Student: The target is Spore coat protein U domain-containing protein: MKKIIIVTLLYANSALVNAGQCYLNAISEPVMHLADYYHSFAATSFRVFCDQSYAIKFSSQNLRSSDGSSYVSNGAYRLKTRMSISGPVRNQWNVPLSQSKNSKDSKYVIAVRLEEQPSIRTPVGIYSDVIYVNLSF

The starting minibinder is: SSEDEILDEMVDDMEEQMENMSPNDLEALIEYLEQQIKAIEDDDDDDDDEEAKKRIKRMKKVAKKLEKKLKEKQ

Predicted complex (target, then binder):
Amino acid sequence: MKKIIIVTLLYANSALVNAGQCYLNAISEPVMHLADYYHSFAATSFRVFCDQSYAIKFSSQNLRSSDGSSYVSNGAYRLKTRMSISGPVRNQWNVPLSQSKNSKDSKYVIAVRLEEQPSIRTPVGIYSDVIYVNLSF
Amino acid sequence: SSEDEILDEMVDDMEEQMENMSPNDLEALIEYLEQQIKAIEDDDDDDDDEEAKKRIKRMKKVAKKLEKKLKEKQ
Repeated sequence: MKKIIIVTLLYANSALVNAGQCYLNAISEPVMHLADYYHSFAATSFRVFCDQSYAIKFSSQNLRSSDGSSYVSNGAYRLKTRMSISGPVRNQWNVPLSQSKNSKDSKYVIAVRLEEQPSIRTPVGIYSDVIYVNLSF
Repeated sequence: SSEDEILDEMVDDMEEQMENMSPNDLEALIEYLEQQIKAIEDDDDDDDDEEAKKRIKRMKKVAKKLEKKLKEKQ
């Protein structure tokens, strides 16, 4: 058996009464897999269409810092990760980030990097984290 | 800044690992680099920054390599 490292992307919308149309679409990889070595990468992309200004917030189940430091866990065992946002907003986690209304899809990319070398003392099994993307409009 | 150092390190890691990346990873990382380049180019304070110019040039080079690798896998 081997170490399986996954990071799952989940999203949700919060709309005001009589709000226009905002939605997240075109997720390229809803379950990211990381190889079990230091600095291995995975990434996913998605688009947001909005006919009005919105806020987007990026968080994770195991988030450690607003700079995107997180971890994947298997019970009490953890492997450090670093998450990065690319798109029309800055890379800041667990904070609503404002985005102006536009007539085209805004593209976002999330990259996740393993920041720790798994060792022979690291138990085999599933190490996971969950990234949450919340749209408010 | 430390964010700039992390970005530089990530770009090097992408170049080192592209042989083992899936087409979906390659596509997402190419977009990642293109958006980072646009963000630096749109920042007025970076127009005079020689390090920003070098970073953009490096990212463009790696993005082209990722694109070539993606075509090889398609």

Tutor: All structures and outcomes here are computed predictions, untested by experiment.

Student: Is I6F likely to harm binding?

Tutor: No, the predicted benefit is large. The binder's Ile6, in helix 1, only grazes target Arg82, whereas Phe6 rests against target Arg82, Ser84 and Arg113. Its broad ring probably covers the arginine side chains better. Binder Glu3 also gains a salt bridge to target Arg82 and a hydrogen bond to target Asn91. This becomes the working design.

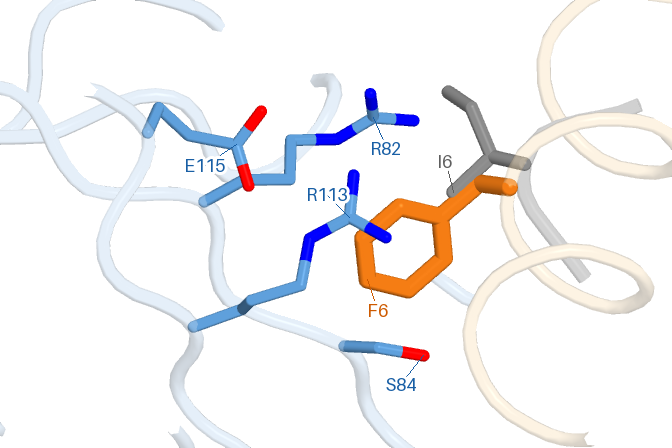
I6F beside target Arg82, Ser84 and Arg113, with the old side chain gray, the new orange and target residues blue. Each close-up shows one of several predicted models, with close polar atoms joined by dashes; a bond that most other predictions lack is treated as absent in the text.

Student: Is Q17K harmful or helpful to the complex?

Tutor: Very harmful, the predictions say. Binder Gln17 hydrogen-bonds to the target's Tyr37 and His39 backbone and touches its Phe41. Lysine finds no lasting partner, and the binder shifts, losing those Glu3 contacts. An amide, which both donates and accepts hydrogen bonds, seems better suited here.

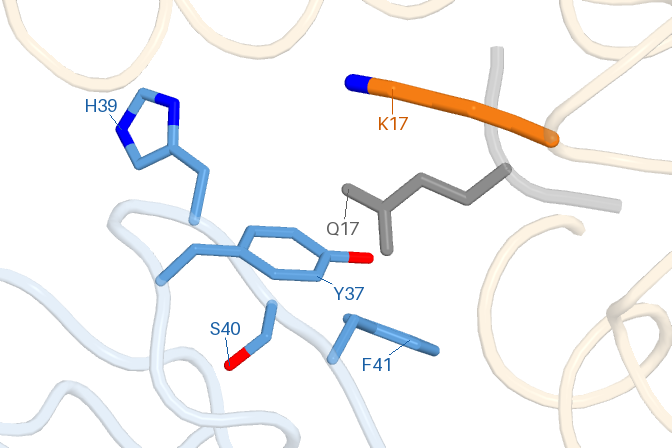
Q17K with target Tyr37, His39 and Phe41.

Student: Does Y32R improve on the working design?

Tutor: No, it's a long step backward in modelled binding. Binder Tyr32, in helix 2, lies across target Ser84, Ser86, Val109 and Ala111, hydrogen-bonding to both serines. With arginine, the binder cannot be placed reliably. A flexible, charged chain may cover these small residues poorly.

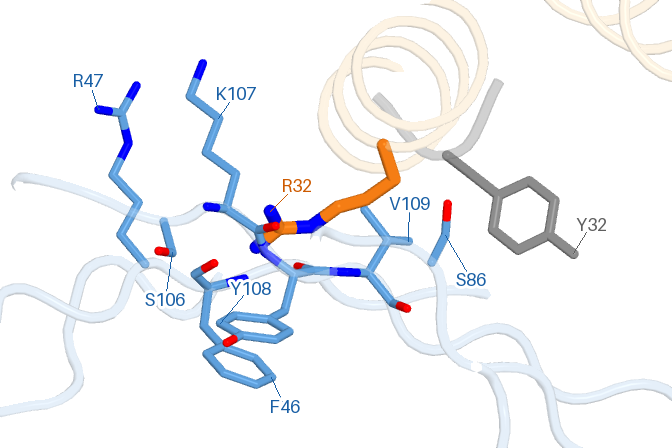
Y32R overlaid on the earlier pose, near target Ser86, Lys107 and Val109.

Student: How would you categorise E9Y for affinity?

Tutor: As strongly affinity-reducing, by prediction. Binder Glu9 forms a salt bridge with target Arg113; tyrosine leans on target His39 instead. Binder Glu3 switches from target Arg82 to Arg113, which apparently fails to compensate.

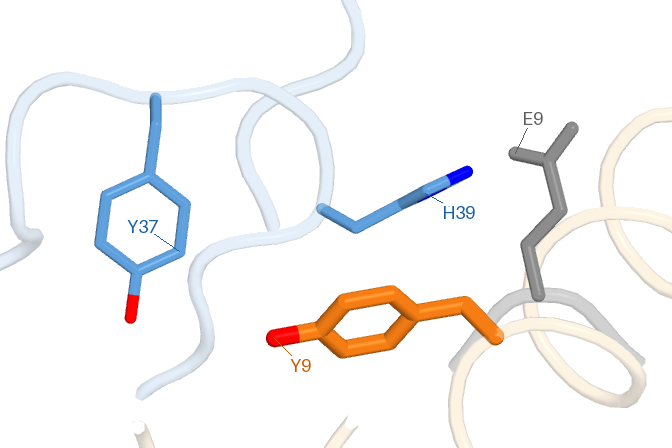
E9Y near target Tyr37 and His39, with the old binder overlaid on the new pose.

Student: Is M21V/Y32L an upgrade or a downgrade?

Tutor: A steep predicted downgrade, with no dependable placement. The variant shortens the binder's loop residue Met21, which touches target Phe41, and removes Tyr32's ring and its hydroxyl. Either change could be responsible.

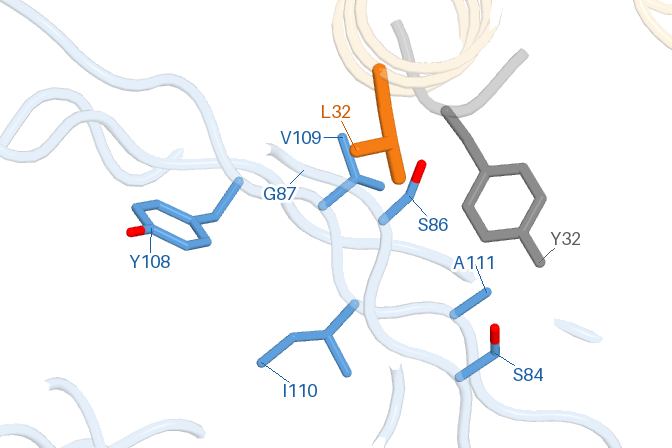
Y32L overlaid on the earlier pose, near target Ser84, Ser86 and Val109.

Student: Is L29I/E31P likely to hurt?

Tutor: Yes, binding is expected to suffer badly. Binder Leu29 contacts target Phe41 and Ala43, while binder Glu31 lies against target Val109 and pairs with target Lys107. The variant's position is uncertain. Proline may disrupt helix 2, though its effect isn't isolated.

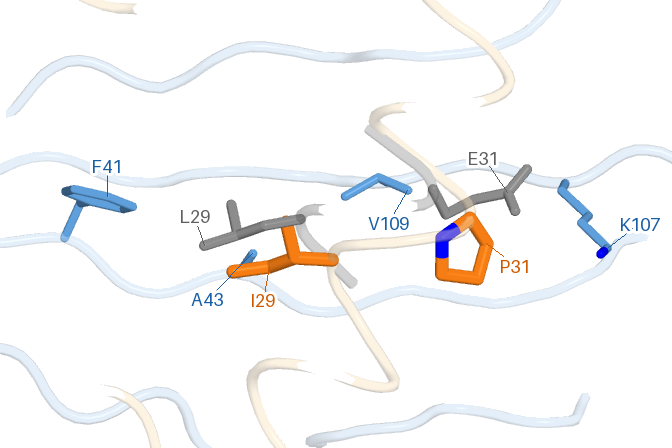
L29I/E31P overlaid on the earlier pose, with target Phe41, Ala43, Lys107 and Val109.

Student: Does M21R help or harm the complex?

Tutor: It is predicted to do great harm. Binder Met21 offers target Phe41 a nonpolar neighbour, and no convincing arrangement emerges with arginine. Charge is probably unwelcome beside that ring.

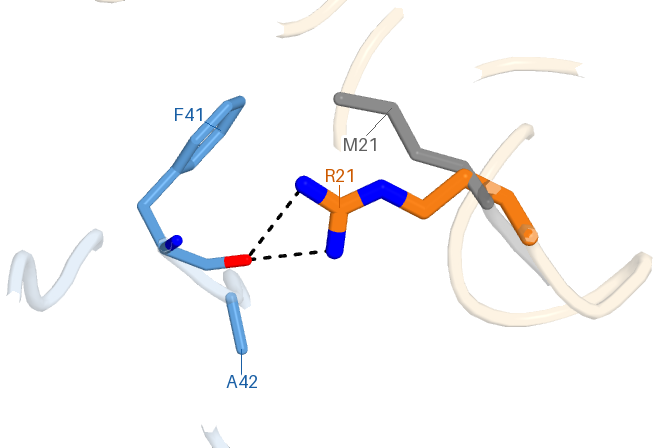
M21R with target Phe41 and Ala42.

Student: Is D13N/Q17I an improvement?

Tutor: No, a major computed setback, leaving the binding mode unresolved. Binder Asp13 hydrogen-bonds to target His39 and forms a salt bridge with target Arg113. Asparagine removes the charge, and isoleucine removes binder Gln17's amide. Both losses may matter.

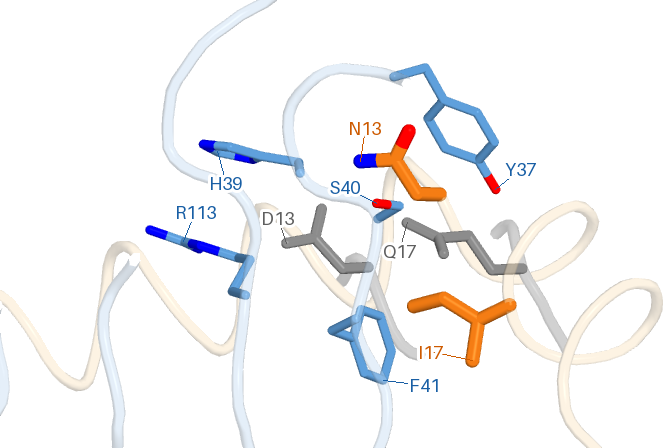
D13N/Q17I overlaid on the earlier pose, with target Tyr37, His39 and Arg113.

Student: Which affinity category fits L29D/E31Q?

Tutor: Sharply affinity-reducing in the predictions, with no trustworthy pose. The binder's Asp29 puts charge where leucine meets target Phe41, and its Gln31 cannot form a salt bridge with target Lys107. Their effects can't be separated.

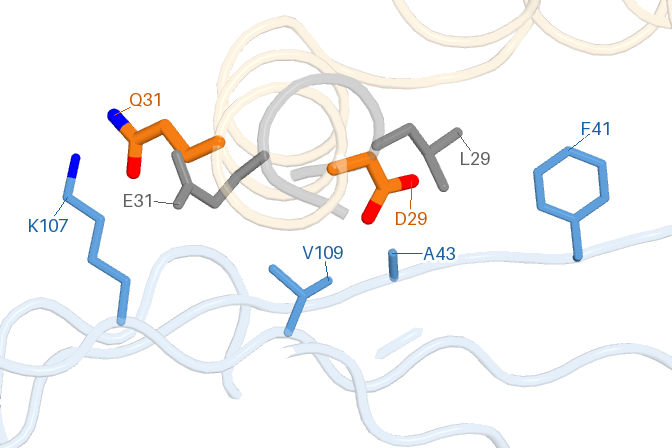
L29D/E31Q overlaid on the earlier pose, with target Phe41 and Lys107.

Student: Upgrade or downgrade for E9Q/E31W?

Tutor: A large downgrade in expected binding. The binder gives up the charges that pair with target Arg113 and Lys107, which may explain it. The complex is too uncertain to say what tryptophan touches.

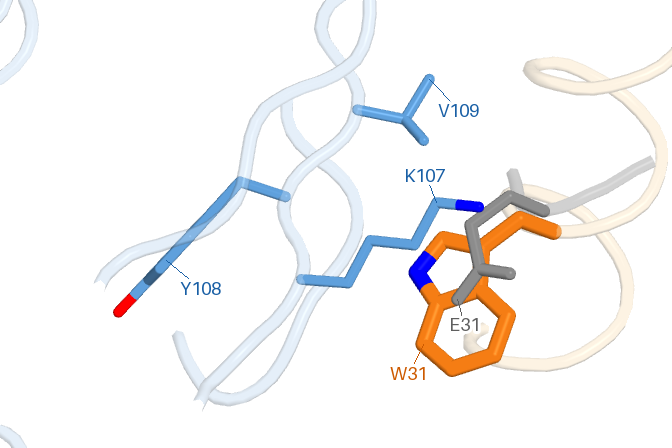
E31W with target Lys107, Tyr108 and Val109.

Student: Is N24H likely to be harmful?

Tutor: No, it's predicted to be about neutral. Binder Asn24 hydrogen-bonds to the target's Glu29 and Ser28 backbone, while histidine merely brushes both residues. Those bonds seem to contribute little. The working design keeps asparagine.

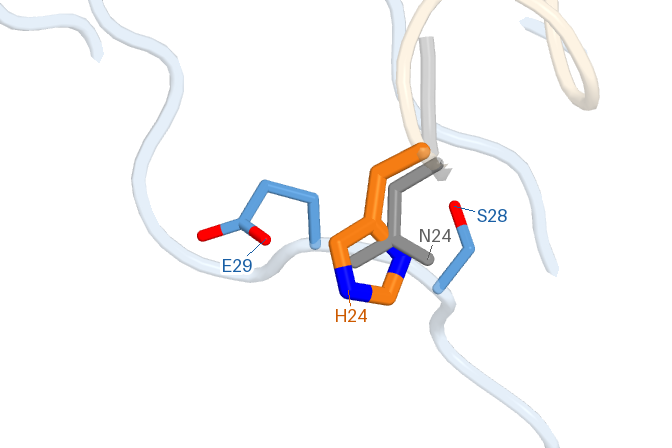
N24H with target Ser28 and Glu29.

Student: Is D25W helpful or harmful?

Tutor: Very harmful to modelled binding. Both side chains touch target Ala42, but tryptophan loses binder Asp25's hydrogen bond to the target's Ala43 backbone. That loss or the added bulk could matter; the contacts don't settle which.

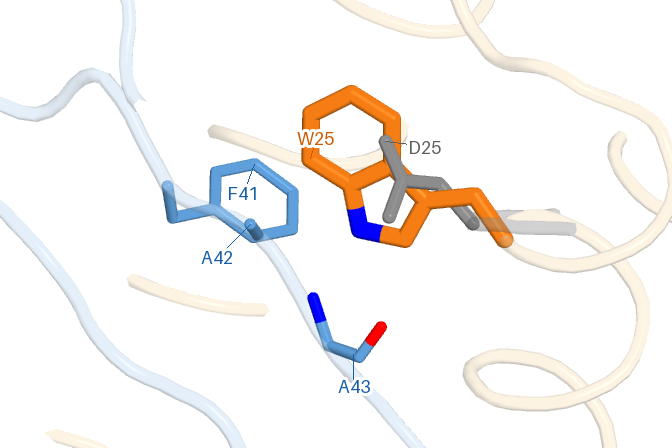
D25W with target Phe41, Ala42 and Ala43.

Student: Does M10L/A28D improve on the working design?

Tutor: Yes, it's a predicted improvement, and both changes carry forward. Binder Ala28 touches target Ala43 and Thr44; aspartate keeps the Thr44 contact and hydrogen-bonds to target Ser28 and Ser45. Binder Leu10 retains methionine's contact with target Phe41 but not Arg113. The binder's Asp25 and Leu29 also let go of target Ala43, so that backbone bond looks dispensable. The new serine bonds may outweigh these losses, but neither change is tested alone.

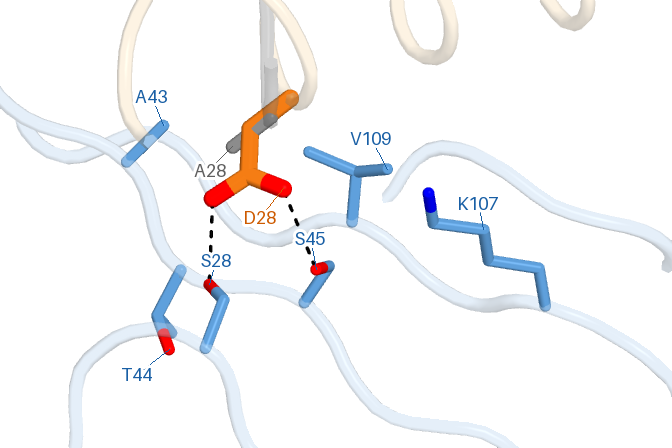
A28D with target Ser28, Thr44 and Ser45.

Student: How would you classify F6I?

Tutor: As heavily reducing computed affinity. Restoring isoleucine removes the ring lying against target Arg82, Ser84 and Arg113, and the binder has no clear placement. That supports the case for an aromatic here.

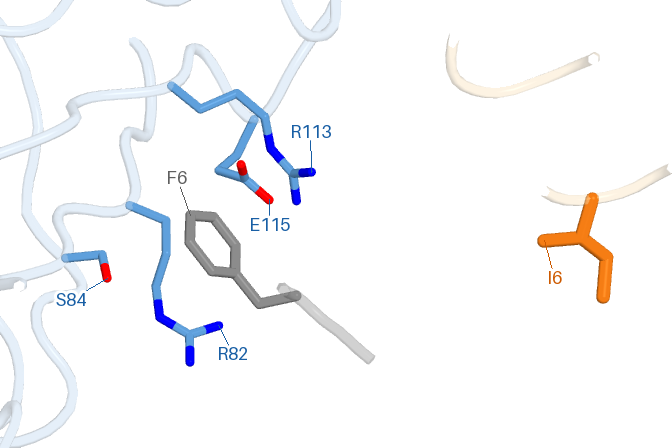
F6I overlaid on the earlier pose, with target Arg82, Ser84 and Arg113.

Student: Is L29R an upgrade or a downgrade?

Tutor: A predicted downgrade. Binder Leu29 sits against target Phe41, whereas arginine meets target Tyr37 with the binder docked differently. Again, Phe41 seems to prefer a nonpolar partner.

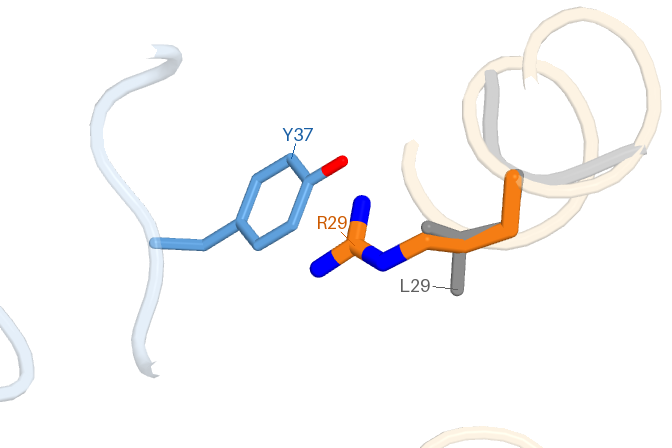
L29R near target Tyr37, with the old binder overlaid on the new pose.

Student: Is E9F/Q17D likely to damage binding?

Tutor: Yes, severely, according to the predictions, and no reliable complex emerges. Binder Phe9 cannot form the salt bridge to target Arg113, and the shorter Asp17 may miss the target's His39 backbone. Either could account for it.

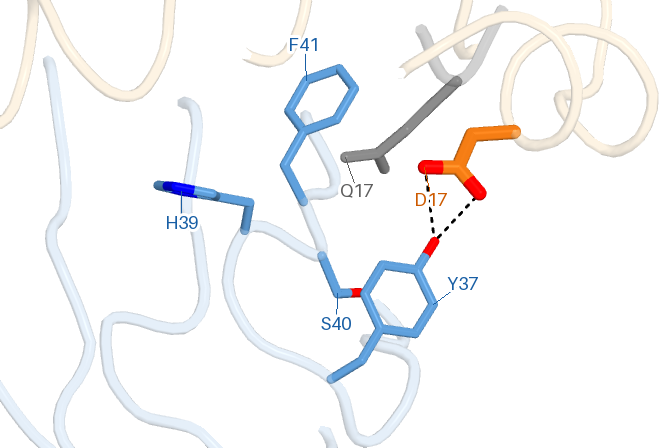
Q17D with target Tyr37, His39 and Phe41.

Student: Does Q36K harm or help?

Tutor: It helps predicted binding and joins the working design. Binder Gln36 hydrogen-bonds to target Ser86; lysine lies along that serine and bonds to the target's Ile85 backbone. Its longer reach probably makes this possible, although binder Tyr32 loses its backbone bond to Ser86.

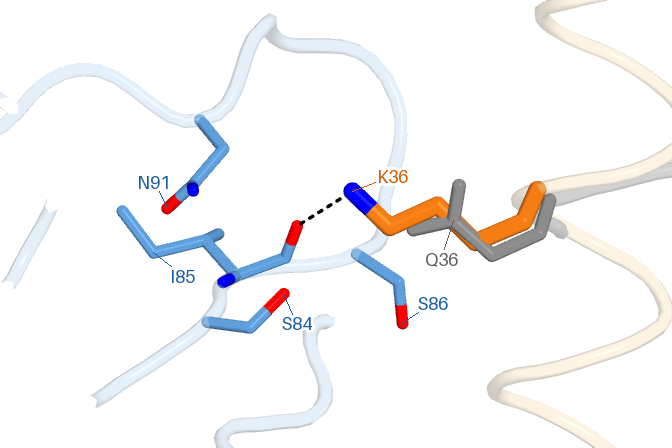
Q36K with target Ile85 and Ser86.

Student: Is Q17K/N20R an improvement?

Tutor: No, it's a big step back in computed binding, with no settled pose. Binder Asn20, in the loop, has no consistent target contact, while binder Gln17 engages the target's His39 backbone and Phe41. Since Q17K alone fares badly in an earlier design, it is the likelier cause.

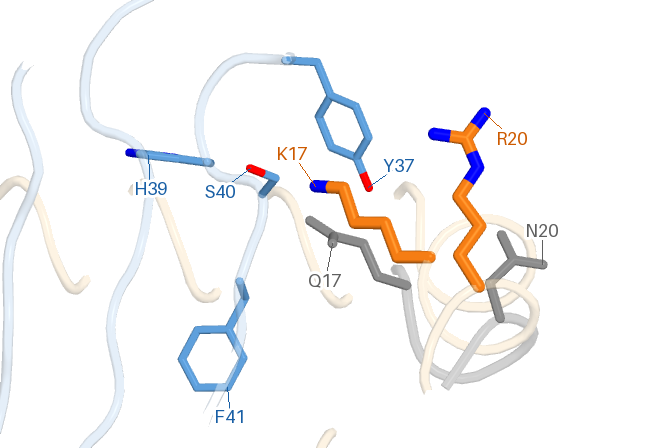
Q17K/N20R with target Tyr37, His39 and Phe41.

Student: Which design comes out best overall?

Tutor: The one carrying I6F/M10L/A28D/Q36K, predicted to bind far better than the start, with a confidently modelled interface: SSEDEFLDELVDDMEEQMENMSPNDLEDLIEYLEQKIKAIEDDDDDDDDEEAKKRIKRMKKVAKKLEKKLKEKQ

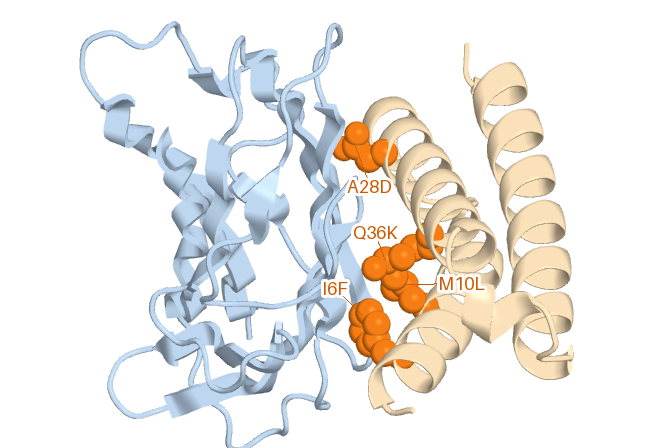
The final complex, with the target pale blue, the binder pale orange and the changed side chains as orange spheres.

Student: What does this target want from a binder?

Tutor: The predictions favor two aromatic anchors on the target's strands: binder Phe6 against target Arg82, Ser84 and Arg113, and binder Tyr32 across target Ser84, Ser86, Val109 and Ala111. They also favor nonpolar side chains around target Phe41, supplied by the binder's Leu10, Met14, Met21 and Leu29.

Among polar contacts, they favor acids at binder positions 9 and 13 facing target Arg113, glutamine at 17 for the target's His39 backbone, and lysine at 36 for its Ile85 backbone. Binder Asp28, favored together with Leu10, reaches target Ser28 and Ser45, while binder position 24 tolerates histidine.

They argue against removing either binder ring, putting arginine at 21 or 29, replacing Glu9 or Gln17, and placing tryptophan at 25. Replacing binder Glu31, including with proline, also looks risky, though that evidence comes only from paired changes.